# Shaping a nanobody against IlvY

The target is the bacterial DNA-binding transcriptional regulator IlvY.

Target sequence: MDLRDLKTFLHLAESRHFGRSARAMHVSPSTLSRQIQRLEEDLGQPLFVRDNRTVTLTEAGEELRVFAQQTLLQYQQLRHTIDQQGRRSLVNYISSAR

Starting nanobody, numbered sequentially along the chain: DVQLVESGGGSVQAGGSLRLSCAASGRLSNFLSMAWFRQAPGKEREFVVAISLIVGYISYADSVKGRFTISVDNAKDTVYLQMNSLKPEDTAVYYCAASQRFIRSEDDADYWGLGTQVTVSS

Predicted starting complex, target first:
């Protein structure tokens, strides 16, 4: 399980639509379904209710949604911090060159 | 401490366009989602659009689909609402909201701006 798996899962959990998420991830709906199935196998629990009419999270799916939101948010915060450190260093260099 | 400041409101003729801005005092990376709501005089505040800042999922209200577009500038910590083909019924105070969860309704929002007036005349 990696960050790409969490993004894919979270997009589906938020959109509640396999077709829409598959298009956003640039894959077929069947490919998206297999990615979710592998994630369920890795975790040992179904993440979505087995119902052809709805995209509904199980209890385990809701727990993973909260985990994915927190993890991806922290990762995004880290990337912004690293990027700002790079920009701040360049700005200080340019200012001091005078 | 989080502050959201809307700008870009004003008066336009029907069929015109406006772009609203919502600047966050902190980083956008501190939020999972941002949204726009609007409130016309004498009506309840209604959902307009939300965007997940993490996965990019966007949900528009049916009344604005195809006319409004939300976008994000992470470098400026600002979210925009491009409003095209404006109608008199779009007249409202527009509010920016932010949350640690995906916003589907008012109750999901953790932080609110003070609002900016949009007036669309016939």
């Amino acid at each position: 399980m990696d960050l790409r798996d969490l993004k894919t899962f979270l997009h589906l959990a938020e959109s509640r639509h396999f077709g829409r998420s598959a298009r956003a991830m640039h894959v077929s709906p069947s490919t998206l379904s297999r990615q979710i199935q592998r994630l369920e196998e890795d975790l040992g629990q179904p993440l979505f209710v087995r119902d052809n009419r709805t995209v509904t999270l199980t209890e385990a799916g809701e727990e993973l949604r909260v985990f994915a939101q927190q993890t991806l948010l922290q990762y995004q915060q880290l990337r912004h911090t690293i990027d700002q450190q790079g920009r701040r260093s360049l700005v200080n260099y340019i200012s001091s060159a005078r | 401490d989080v502050q959201l400041v809307e700008s870009g409101g004003g008066s336009v003729q029907a069929g015109g366009s406006l772009r609203l801005s919502c600047a966050a005092s902190g980083r956008l990376s501190n939020f999972l989602s941002m949204a726009w709501f609007r409130q016309a005089p004498g009506k309840e505040r209604e959902f307009v659009v939300a965007i997940s800042l993490i996965v990019g999922y966007i949900s528009y209200a049916d009344s604005v689909k195809g006319r409004f577009t939300i976008s994000v500038d992470n470098a400026k910590d600002t979210v925009y609402l491009q409003m095209n083909s404006l109608k008199p019924e779009d007249t409202a105070v527009y509010y920016c909201a932010a949350s640690q969860r995906f916003i589907r309704s008012e109750d999901d929002a953790d932080y609110w701006g003070l609002g900016t007036q949009v007036t669309v005349s016939s």

Every structure and binding effect described here is predicted, and none has been measured.

## CDR1 and CDR2 against the target's helices

Is the candidate carrying L32M and I54A predicted to bind worse than the starting design? No, they are comparable, so the start remains the incumbent, our best design so far. In CDR1, methionine rests against the target's Q69 and L73 as leucine does. In CDR2, alanine trades isoleucine's packing against target L72 and L73 for a backbone hydrogen bond to Q76. The binder's R104 also gains a bond to the backbone of target A13, so gains and losses may cancel.

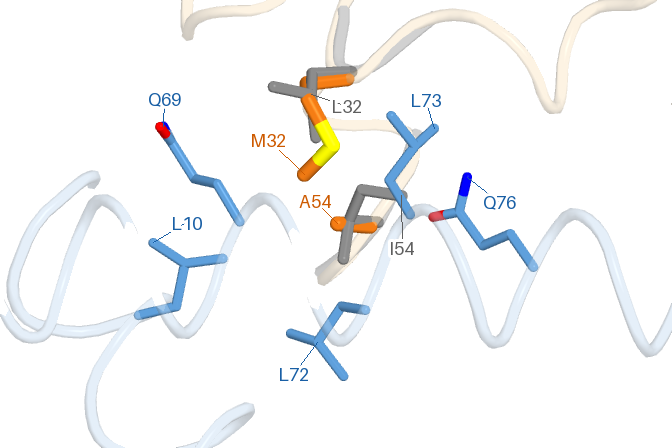
I54A and L32M near target L10, Q69, L72, L73 and Q76, with old side chains gray, new ones orange and target residues blue. Each close-up shows one of several predicted models, with close polar atoms joined by dashes; the text counts only contacts that most of the models share.

Would the nanobody bind better or worse after V55S? Better, by prediction, and this candidate becomes the incumbent. Valine in CDR2 lies against the target's K7, L10 and H11. Serine lets go of K7 but adds a hydrogen bond to target E14. Pairing a hydroxyl with that carboxylate seems to outweigh the losses, which include binder S29's backbone bond to target Q77.

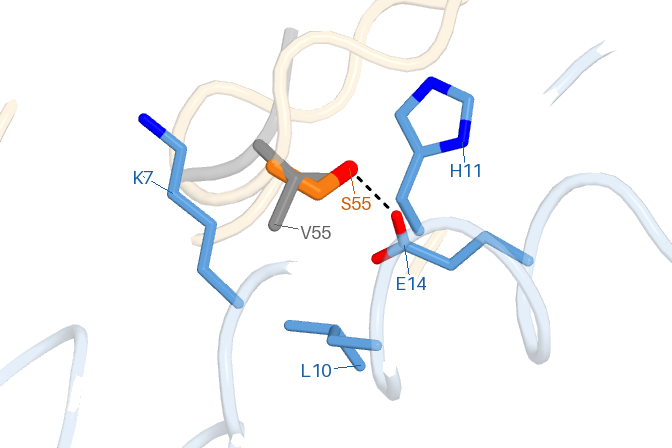
V55S beside target K7, L10, H11 and E14.

Is the F31Y candidate a stronger or weaker binder than the incumbent? Neither: it is modelled as about on par, and is set aside. Both rings only graze the target's L73 from CDR1, and the added hydroxyl finds no partner.

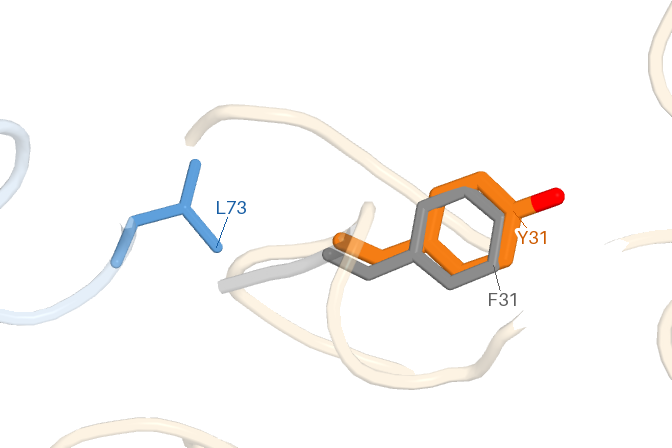
F31Y beside target L73.

Is the effect of Y57L on predicted affinity enhancing, neutral or detrimental? Severely detrimental, so tyrosine stays. This CDR2 ring lies across the target's H11, E14 and S15, and with leucine the nanobody cannot be placed reliably. A smaller, branched side chain probably cannot cover the surface that a flat ring does.

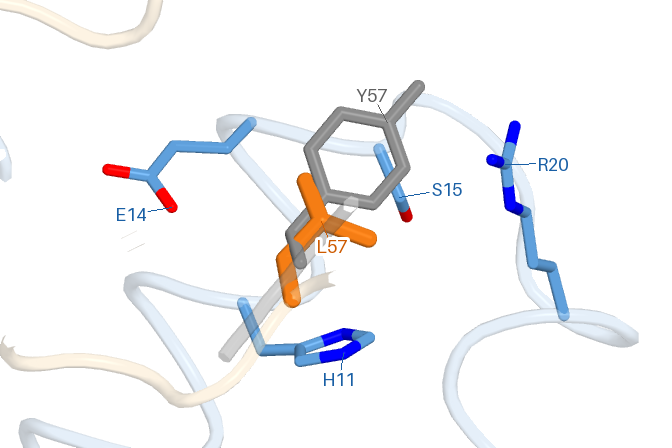
Y57L with target H11, E14, S15 and R20.

If we introduce N30T, should we expect improvement? No, expect no meaningful change, and the incumbent stands. Asparagine in CDR1 hydrogen-bonds to the target's Q77, whereas threonine only brushes Q77 and L73. That bond appears to contribute little.

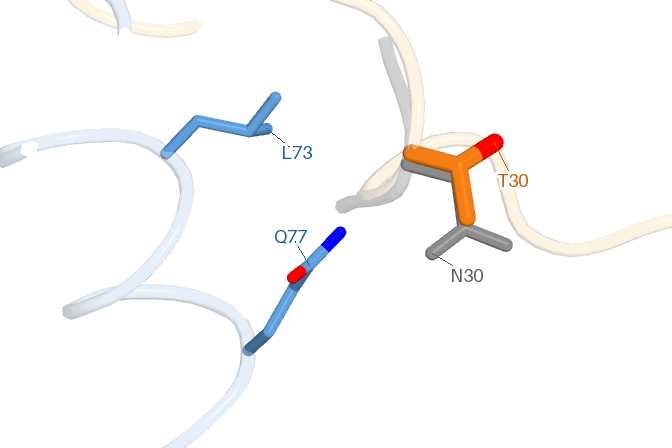
N30T near target L73 and Q77.

Is a candidate combining S29T, N30Y, I54W and R104Q worth synthesizing for tighter binding? No, it is predicted to bind far worse and is dropped. In the incumbent, S29 and N30 meet the target around Q77, I54 nestles among target L10, L72, L73 and Q76, and R104 bonds to the backbone of target E14. The candidate has no dependable bound arrangement. Tryptophan may be too bulky for isoleucine's place, but no single mutation can be blamed.

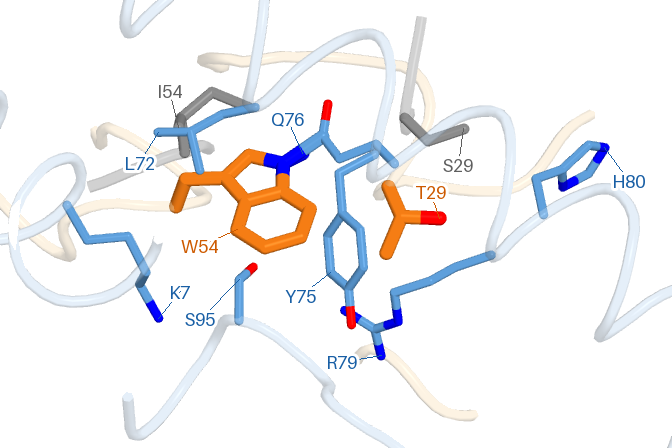
I54W and S29T amid target residues including L72, Y75, Q76 and H80.

Is the S55T candidate worse at binding than the incumbent? No, it is predicted to be far better, and it takes over. Threonine keeps serine's hydrogen bond to target E14 and its contacts with L10 and H11, and now presses against E14 too. It plausibly combines valine's branched shape with serine's hydroxyl. Elsewhere, binder S29 gains a backbone bond to target Q76 and binder R104 bonds to the backbone of target A13, while binder I54 leaves target L10.

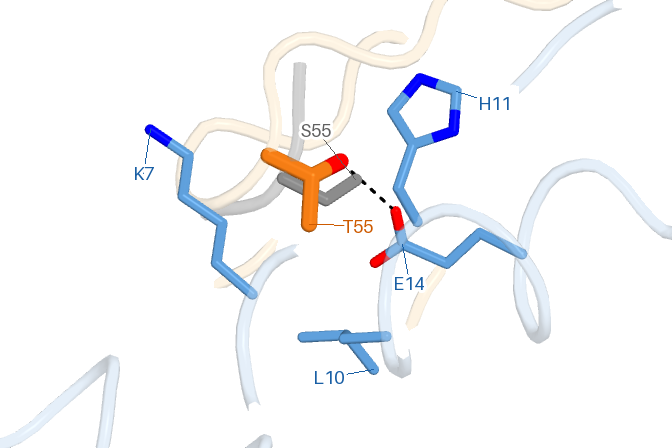
S55T beside target K7, L10, H11 and E14.

Would binding be better or worse after L32F, T55N, S105N and E106R together? Much worse, the prediction says, and none is kept. The incumbent's L32 touches target Q69 and its T55 grips the target's E14 patch, while S105 and E106 in CDR3 make no lasting contact. No trustworthy complex emerges after the change. Losing threonine is a reasonable suspect, though this candidate does not isolate it.

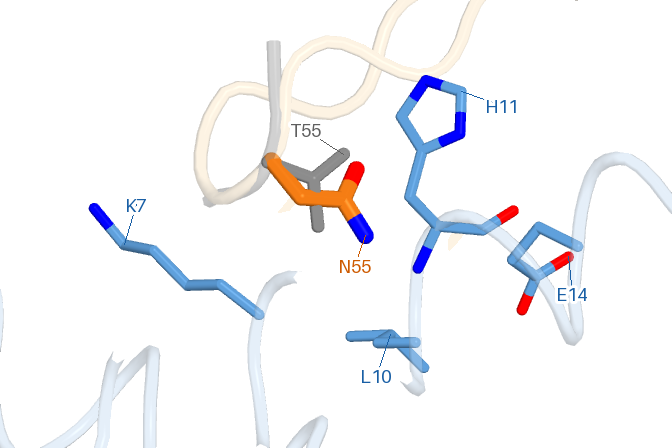
T55N with target K7, L10, H11 and E14.

## The target's surface from H11 to R20

Is the Y57F candidate a stronger or weaker binder? Neither, its computed binding is about level with the incumbent's, and tyrosine remains. Both rings cover the target's H11, E14, S15 and R20. Set beside the leucine result, this suggests that the aromatic ring matters and the hydroxyl is dispensable.

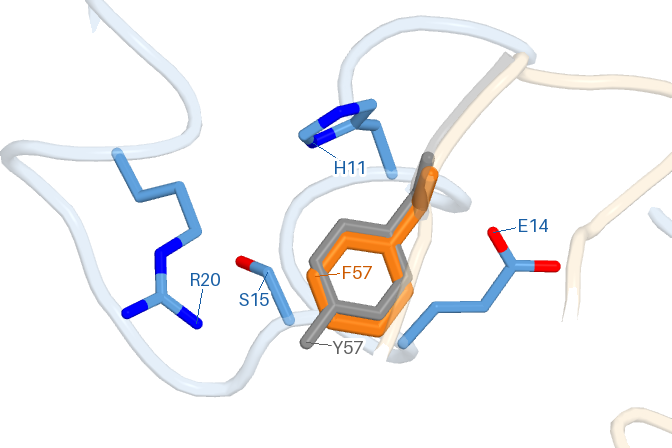
Y57F with target H11, E14, S15 and R20.

How should we class R104F: enhancing, neutral or detrimental? Neutral for predicted affinity, so arginine stays. This CDR3 arginine bonds to the backbone of target A13 and E14, but lies against the similarly charged target R16. Phenylalanine simply leans on E14 and R16. Relief from repulsion may offset the lost hydrogen bonds.

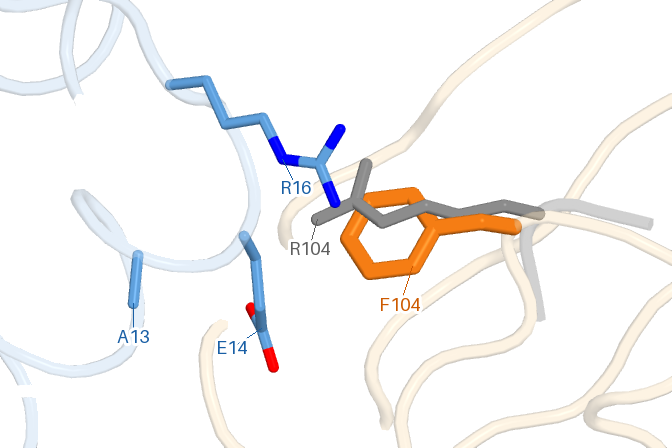
R104F near target A13, E14 and R16.

## The target's helix from Q69 to H80

If we introduce R27K, N30Y, F31T and L32F into CDR1, should binding improve? No, expect a decline, and the incumbent holds. Lysine loses arginine's hydrogen bond and packing with target H80. Tyrosine settles against target Q77, which asparagine only skims in this incumbent, and binder position 31 stays peripheral. Phenylalanine keeps leucine's contact with target Q69 and reaches on to L10 and E14. Meanwhile, binder S52 and F102 lose target E14, and binder Y57 loses target R20. The larger F32 may crowd that patch, although its effect is not separated from the others.

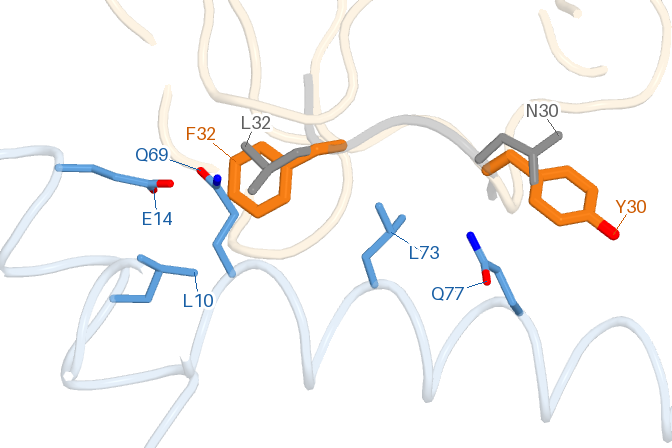
L32F and N30Y with target L10, E14, Q69, L73 and Q77.

Is L28I worth making if we want tighter binding? Probably not, as predicted binding looks unchanged, and leucine is retained. Either isomer scarcely reaches the target's Q76, so moving the branch point likely matters little.

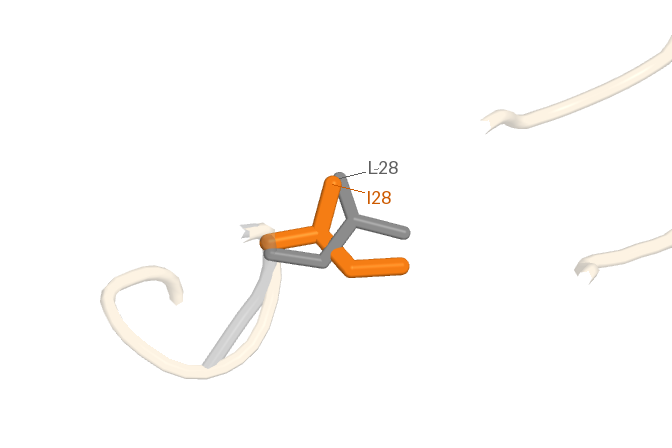
L28I, with no target residue close enough to be drawn.

Does the S29R candidate bind worse than the incumbent? No, the two are computed to be comparable, and the incumbent stays. Arginine keeps serine's contact with target H80 but gives up its packing and backbone bond with Q76. The binder's R27 also loses hold of target H80. The contacts do not explain why these losses cost so little.

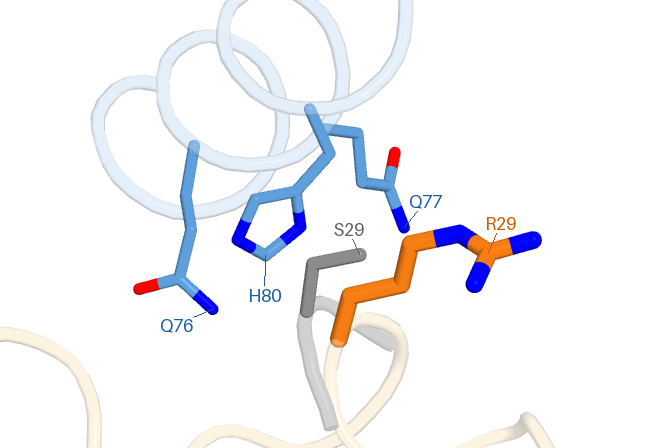
S29R near target Q76, Q77 and H80.

Would the nanobody bind better or worse after Q100R and R101Q? Better, by prediction, and both pass into the new incumbent. At CDR3 position 100, arginine lies against target L73, which glutamine hardly reaches. At position 101, an arginine without stable contact becomes a glutamine that grazes target Q69. The longer hydrocarbon stem of R100 may suit the leucine surface, but the credit belongs to the pair.

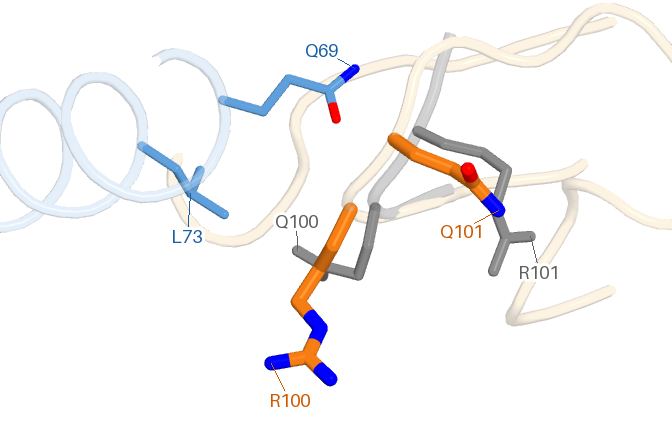
Q100R and R101Q beside target Q69 and L73.

Is a candidate with R27K, S29Y, F31H and I54V a stronger or weaker binder? Stronger, as modelled, and all four are carried forward. Tyrosine retains serine's backbone bond to target Q76 and contact with H80, shifting its other packing from Q76 to Q77. Histidine adds a backbone bond to target Q76, which phenylalanine only brushes. Lysine again releases target H80, and valine keeps target L72 while leaving L73 and Q76. A better CDR1 fit along the helix may outweigh these losses, though the individual contributions are unknown.

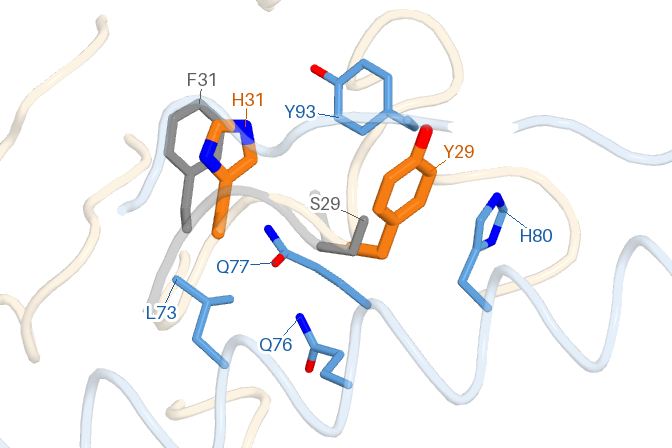
S29Y and F31H with target residues including L73, Q76, Q77 and H80.

## The contacts around target E14 and Q77

Are Y29V, N30G, S52V and Y57N together enhancing, neutral or detrimental? Strongly detrimental to predicted affinity, so the incumbent is unchanged. They remove the ring against target Q77 and H80, the side chains bonding to target Q77 and E14, and the ring over target H11, E14, S15 and R20. No convincing bound structure remains. Losing the binder's ring at 57 might suffice, given Y57L, but the other mutations could contribute.

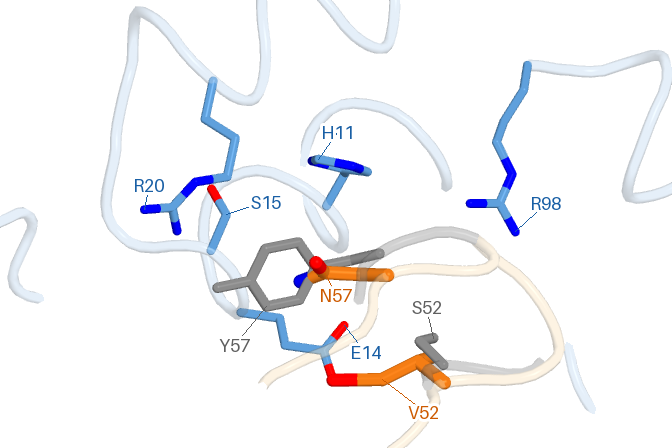
Y57N and S52V with target residues including H11, E14, S15 and R20.

## The whole interface

The best design carries R27K, S29Y, F31H, I54V, V55T, Q100R and R101Q, and is predicted to bind far better than the start, with a confidently modelled interface.

Final sequence: DVQLVESGGGSVQAGGSLRLSCAASGKLYNHLSMAWFRQAPGKEREFVVAISLVTGYISYADSVKGRFTISVDNAKDTVYLQMNSLKPEDTAVYYCAASRQFIRSEDDADYWGLGTQVTVSS

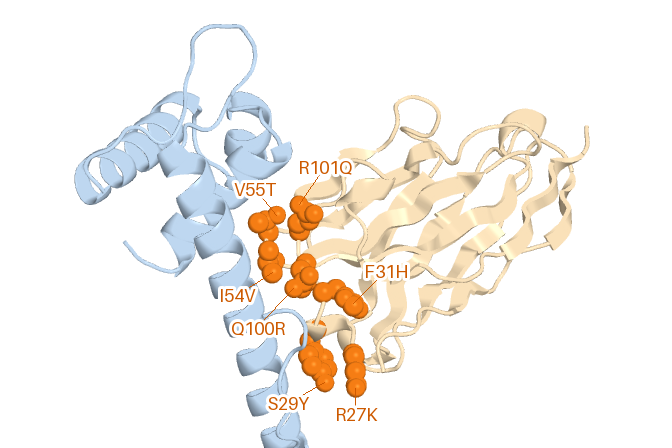
The final complex, with the target pale blue, the binder pale orange and side chains that differ from the start as orange spheres.

What, then, does IlvY want from a binder? The predictions most clearly favor two CDR2 features around the target's H11 and E14. One is a small hydroxyl-bearing side chain at binder position 55, with threonine ahead of serine and serine ahead of valine. The other is an aromatic ring at 57, either tyrosine or phenylalanine. The binder's S52, F102 and R104 also gather around target E14, although phenylalanine does about as well at 104.

Along the target's Q69 to H80 helix, the predictions favor binder R100 with Q101, and Y29 and H31 with K27 and V54, each supported only as a group. Conservative changes at binder positions 28, 30 and 31 make little difference alone. The predictions argue against removing the ring at 57 and, less certainly because those mutations come in combinations, against bulky rings at 32 or 54 and asparagine at 55.